Student: The target is Minor tail protein: MSTTVIRAIGELTPPPPEPVAVQIVEVHASRIELRAGDQTISVATLFSRGPSWVVDPSIPGVPPCPAFLVTNRSEAIDALTQVGHIYVAAKTGEIK

The starting nanobody, numbered sequentially, is: EVQLVESGGGLVQAGGSLRLSCVASGITISTHLMAWYRQPPGNERDWVATIYRGSTVYADSVKGRFTVSRDNAKNTLYLQMNSLEPEDTATYYCWDDNNKIWGQGTLVTVSS

Co-folded model of the target and the binder:
């Protein structure tokens, strides 16, 4: 499974900060994490009888969003990828 | 004793409707991941639908015809089955993923 890296475009002023990056990490068959460095941002969990995954789209420091269901691994990865885009955008604005 | 008991199965004509119930006792299911599965005669148990809090997902074969719901006051999971087809003939089971338990099943037979 591939790791997705999302990166914000640098600012004009002040000097550009370190790039904001996230990864999608398949921890094991039943757990996928969105990470920023060593910090886990959001998770998706496969329940034992499948095929359903629970996606927790909450981001630290952002009002929590309810967890929701998707029907397969690919949808879980897509959902976490979208959370990653939101996280990177939020961190780019915070840096400003 | 912890158990799930399904009911509401029976014989129905194609195009008809049935509502299945799954009553939980000895556990509270209001926040649990609950699911419906079905086992057609001579086949493996197939996933039908899952409910977790306010989120529901369905197998493609039942989308638009089946609705899963939960009544927390009655500690009961429901499956509303509309526009039934002979292919829907199966024993239907509820599953509590938090406790890893099945109900005993209720037979649905859809005649053409």
């Amino acid at each position: 499974m591939s790791t997705t890296v999302i990166r914000a475009i640098g600012e004009l002023t002040p000097p550009p900060p370190e790039p904001v990056a996230v990864q999608i990490v398949e921890v094991h068959a039943s757990r996928i994490e969105l990470r920023a460095g060593d910090q886990t941002i959001s998770v998706a969990t496969l329940f034992s009888r499948g095929p359903s995954w629970v996606v927790d789209p909450s981001i630290p420091g952002v009002p929590p969003c309810p967890a929701f269901l998707v029907t397969n691994r690919s949808e879980a990865i897509d959902a976490l990828t979208q959370v990653g885009h939101i996280y990177v955008a939020a961190k780019t604005g915070e840096i400003k | 004793e912890v158990q799930l008991v399904e009911s509401g199965g029976g014989l129905v004509q194609a195009g008809g409707s049935l509502r299945l119930s799954c009553v939980a006792s000895g556990i509270t299911i209001s926040t649990h991941l609950m699911a419906w599965y079905r086992q057609p005669p001579g086949n493996e148990r197939d996933w039908v639908a899952t409910i977790y809090r306010g989120s529901t997902v369905y197998a493609d074969s039942v989308k638009g015809r089946f609705t899963v719901s939960r009544d927390n006051a009655k500690n009961t999971l429901y499956l509303q089955m509309n526009s039934l087809e002979p292919e829907d003939t199966a024993t239907y089971y509820c599953w509590d993923d938090n406790n890893k338990i099945w109900g005993q099943g209720t037979l649905v037979t859809v005649s053409s």

Tutor: All structures and binding changes here are computed predictions, not measurements.

Student: In the binder's CDR2, Val57 rests against the target's Leu69, Val70 and Thr71. Is V57S likely to strengthen binding?

Tutor: No, it probably weakens it. Serine gains a hydrogen bond to target Ser52 but gives up valine's packing, which seems to be worth more.

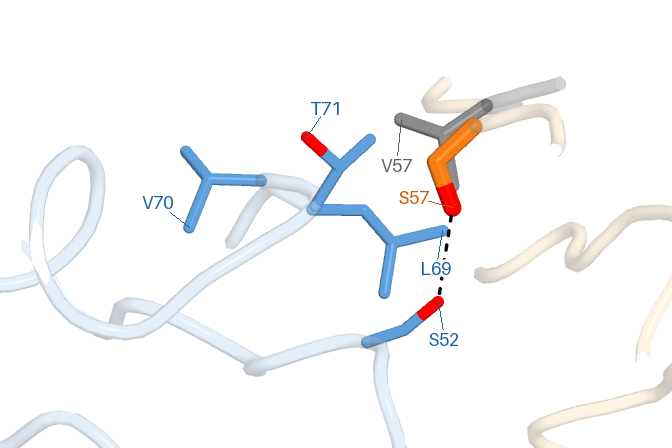
V57S near target Ser52, Leu69, Val70 and Thr71, with the old side chain gray, the new one orange and target residues blue. Throughout, dashed lines are the polar contacts of just the one model drawn; the description keeps to bonds found in a majority of the models.

Student: Does V57I, a larger hydrophobic residue against that same patch, strengthen binding?

Tutor: No, predicted binding gets weaker. The design has no reliable pose to explain why, but with serine also losing, the site may want a nonpolar group of valine's size. Val57 stays.

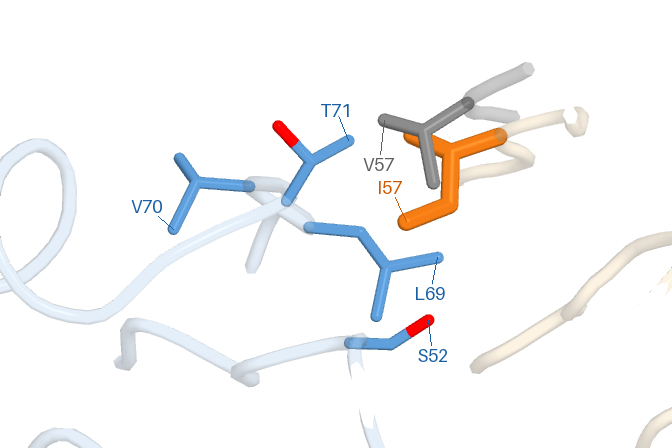
V57I beside target Leu69, Val70 and Thr71.

Student: Binder Tyr52, also in CDR2, touches target Val54 and Leu69. How does Y52H look for binding?

Tutor: Very poor; modelled binding deteriorates sharply, and the binder's placement is uncertain. A smaller, more polar ring may cover those hydrophobic side chains less well.

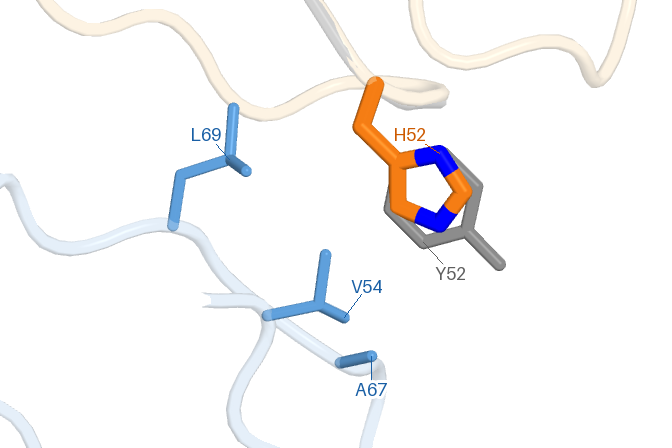
Y52H with target Val54, Ala67 and Leu69.

Student: CDR2's Thr50 hydrogen-bonds to target Ser52 and lies against it and Leu69. Is T50S likely to help?

Tutor: Yes, binding likely improves, and this design becomes the parent. Serine keeps the hydrogen bond while shedding the packing, suggesting that the hydroxyl matters and threonine's methyl fits awkwardly.

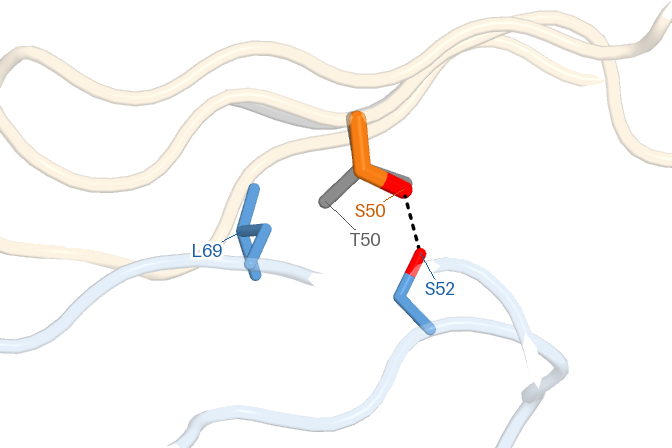
T50S next to target Ser52 and Leu69.

Student: Leu33 in CDR1 contacts target Phe47 and Val54. Does L33I strengthen binding?

Tutor: No, it is expected to bind more weakly than the parent. Isoleucine touches the same residues, so the contacts don't explain the loss. Branching nearer the backbone may suit this spot less well.

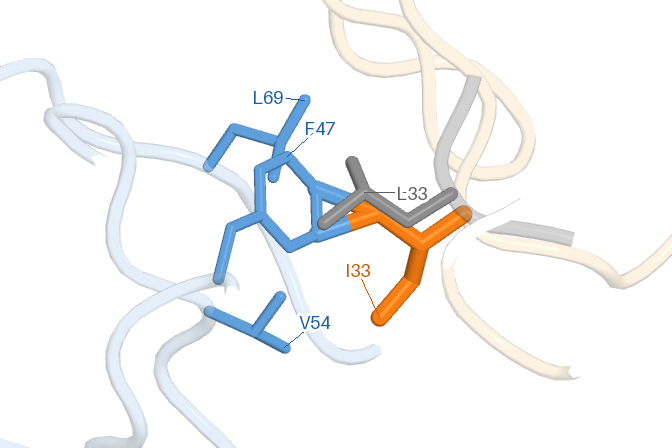
L33I facing target Phe47 and Val54.

Student: In CDR3, Asp97 leans on target Phe47 and hydrogen-bonds to the backbone and side chain of target Ser48. How does D97Q look?

Tutor: Predicted binding falls steeply. No dependable pose emerges, but a neutral amide may be a poorer partner for Ser48 than a carboxylate, a strong hydrogen-bond acceptor.

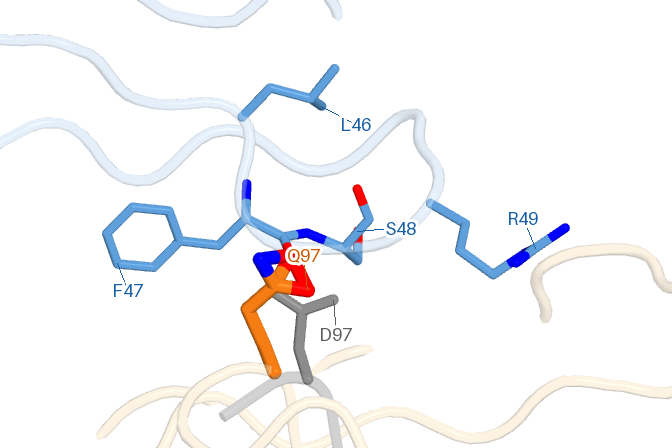
D97Q alongside target Phe47, Ser48 and Arg49.

Student: L33F+S50N+I51V changes the binder's contact with target Phe47 and Val54, its hydrogen bond to target Ser52, and CDR2's Ile51, which grazes target Leu69. Is it predicted to strengthen binding?

Tutor: No, predicted binding is far weaker, with no clear docking arrangement. Larger residues at 33 and 50 could crowd the interface, though no single mutation can be blamed.

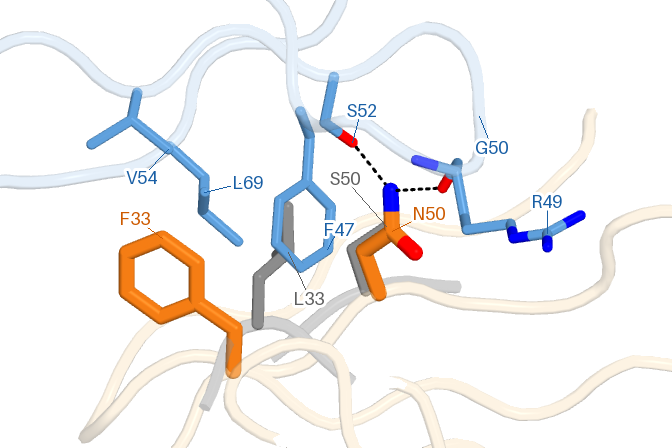
S50N and L33F among target Phe47, Ser52, Val54 and Leu69.

Student: Does L33Y+D97I+N98H strengthen binding? Binder Leu33 and Asp97 both meet target Phe47, while CDR3's Asn98 has no consistent partner.

Tutor: No, computed binding gets much weaker, and the new contacts are uncertain. Isoleucine's side chain cannot hydrogen-bond to target Ser48, which is one plausible cost among these changes.

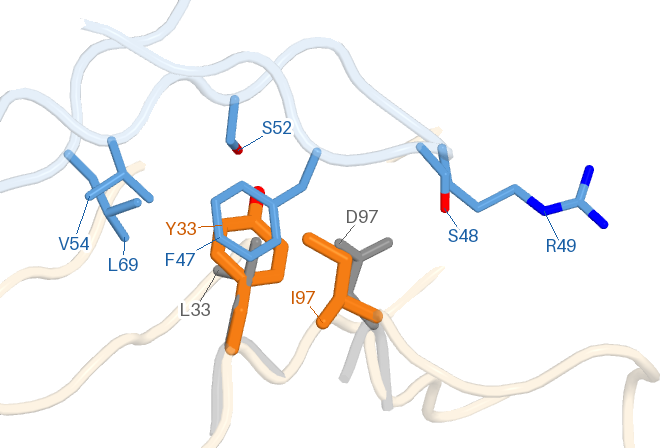
L33Y and D97I laid onto the parent's pose, near target Phe47, Ser48 and Val54.

Student: How does L33I+N98I+K100T look? Besides binder Leu33 and Asn98, it replaces CDR3's Lys100, which lies against target Ser48.

Tutor: Very poor; expected binding drops a long way, without a trustworthy pose. L33I is already unfavorable alone, and the CDR3 mutations may add to the damage.

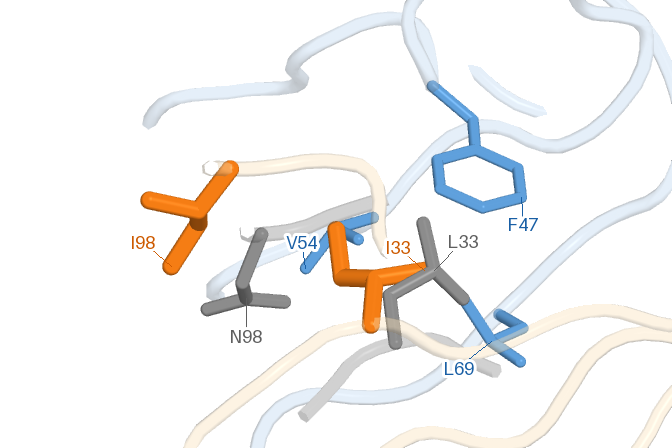
L33I and N98I with target Phe47, Val54 and Leu69.

Student: Is D97E, lengthening the binder's acid beside target Phe47 and Ser48, likely to strengthen binding?

Tutor: Yes, likely, and it joins T50S in the parent. Glutamate retains the Phe47 contact and the hydrogen bonds to Ser48, and now also packs against Ser48. Since similarly sized glutamine fares badly, the carboxylate seems important, with extra reach perhaps improving its fit.

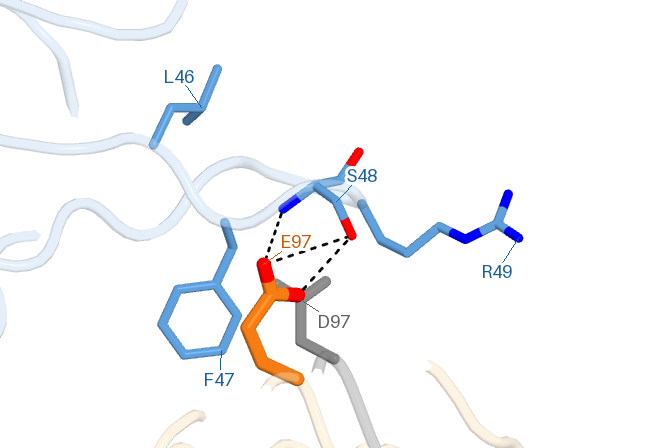
D97E beside target Phe47, Ser48 and Arg49.

Student: Binder Leu33 still meets target Phe47 and Val54, Ile51 brushes target Leu69, and Tyr52 now covers target Ala67 and Leu69. Does L33W+I51M+Y52R strengthen binding?

Tutor: No, predicted binding gets far weaker. The binder shifts, putting Trp33 against target Phe68, while Met51 and Arg52 find no lasting contact. Added bulk and charge may together disrupt the fit to this hydrophobic surface.

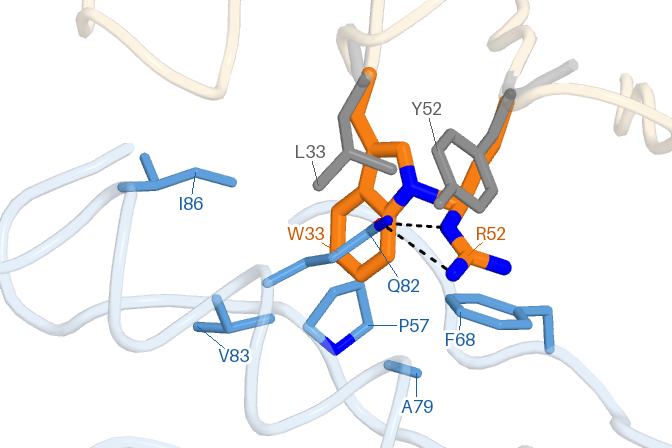
L33W and Y52R, with the parent laid onto the new pose, near target Pro57, Phe68, Gln82 and Ile86.

Student: How does L33M+I51N+T56I look? It changes the same Leu33 and Ile51, plus CDR2's Thr56, which makes no regular contact with the target.

Tutor: Promising: modelled binding improves, and all three mutations carry forward. Met33 still touches target Phe47 and Val54, Asn51 only skims target Leu69, and Ile56 has no steady partner. Flexible methionine might settle in better, but the contacts don't explain the gain or show which mutation earns it.

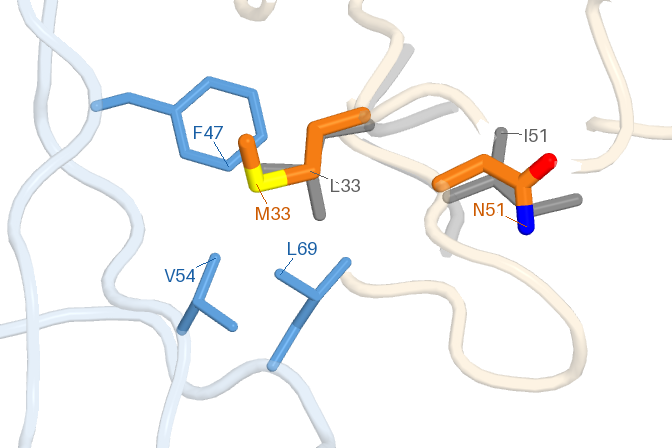
L33M and I51N near target Phe47, Val54 and Leu69.

Student: The parent's Glu97 touches target Phe47 and hydrogen-bonds to Ser48. Is E97N likely to strengthen binding?

Tutor: No, it probably weakens it greatly, leaving the pose unresolved. Asparagine is shorter and neutral. Because equally short aspartate is tolerated, losing the carboxylate is the likelier problem.

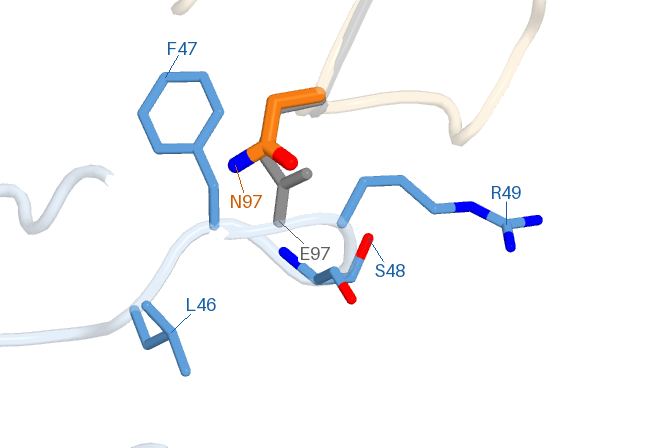
E97N laid onto the parent's pose beside target Phe47 and Ser48.

Student: Binder Tyr52 spans target Val54, Ala67 and Leu69 in this parent. Does Y52N strengthen binding?

Tutor: No, computed binding is much weaker, with no convincing placement. As with histidine, a smaller polar side chain probably cannot replace tyrosine's broad ring over this nonpolar patch.

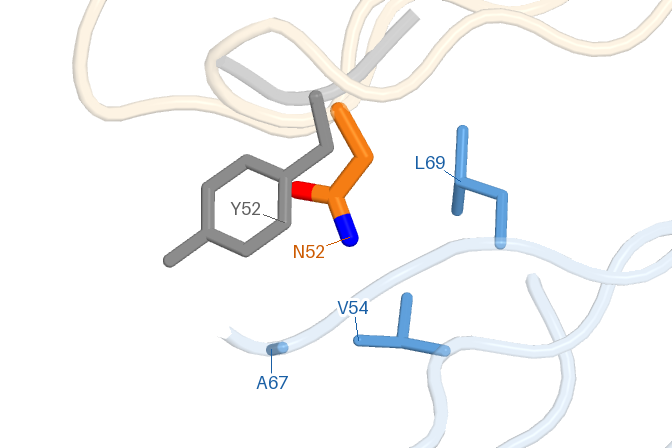
Y52N laid onto the parent's pose with target Val54, Ala67 and Leu69.

Student: CDR2's Ser55 nestles against target Phe68 and Leu69, hydrogen-bonding to the Leu69 backbone. How does S55F look?

Tutor: Very poor; predicted binding deteriorates badly. The geometry is uncertain, but phenylalanine lacks a hydroxyl and may be too bulky so close to the target's strand.

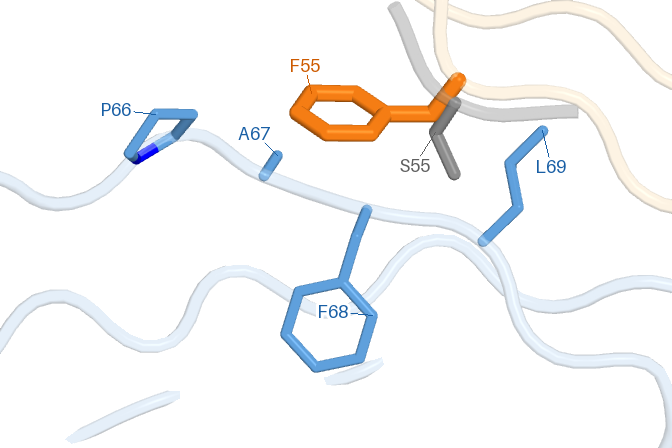
S55F laid onto the parent's pose near target Ala67, Phe68 and Leu69.

Student: Is S50T+S55Q+Y58T likely to help? Along with Ser55, it changes binder Ser50, now touching target Phe47 as well as bonding to Ser52, and CDR2's Tyr58, which just reaches target Thr71.

Tutor: No, binding probably weakens greatly, and no firm pose appears. The design restores the less favored threonine at 50 and enlarges residue 55. Either could hurt, as could losing Tyr58.

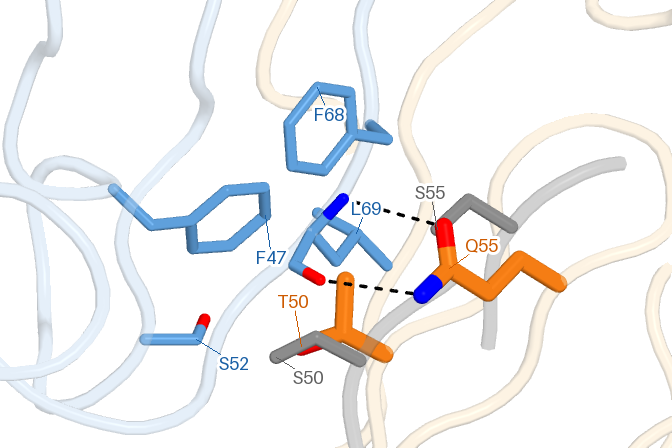
S55Q and S50T with target Phe47, Ser52, Phe68 and Leu69.

Student: Which design comes out best overall?

Tutor: The one carrying L33M+T50S+I51N+T56I+D97E. It is predicted to bind far better than the start, with a confidently modelled interface.

Its sequence is: EVQLVESGGGLVQAGGSLRLSCVASGITISTHMMAWYRQPPGNERDWVASNYRGSIVYADSVKGRFTVSRDNAKNTLYLQMNSLEPEDTATYYCWDENNKIWGQGTLVTVSS

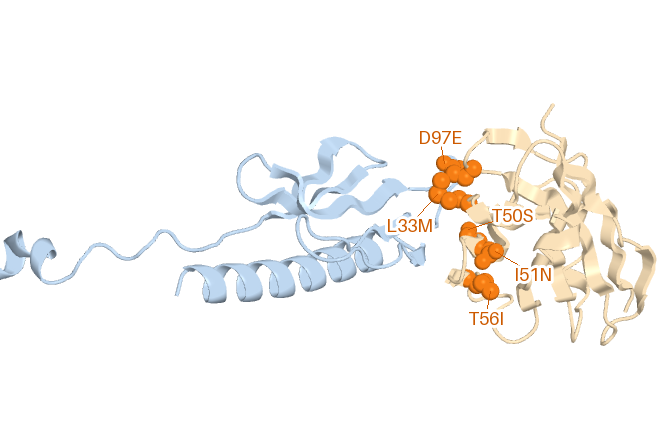
The whole final complex, with the target pale blue, the binder pale orange and side chains that differ from the start as orange spheres.

Student: What does this target want from a binder?

Tutor: The predictions favor well-fitted cover for its hydrophobic residues: binder Met33 on target Phe47 and Val54, the Tyr52 ring over target Val54, Ala67 and Leu69, and Val57 against target Leu69 and Thr71. They favor small serines at 50 and 55, hydrogen-bonding to target Ser52 and the Leu69 backbone respectively, and an acid at 97, preferably glutamate, for target Ser48.

Binder Tyr37, Trp95 and Trp102 also pack around target Arg49, and binder Trp47 meets target Pro51 and Thr71, though no mutation tests these.

The predictions disfavor neutral residues at 97, smaller polar ones at 52, isoleucine at 33, serine or isoleucine at 57, and bulk at 55. Aromatics at 33 also fare poorly, but appear only alongside other mutations, so that warning is less certain.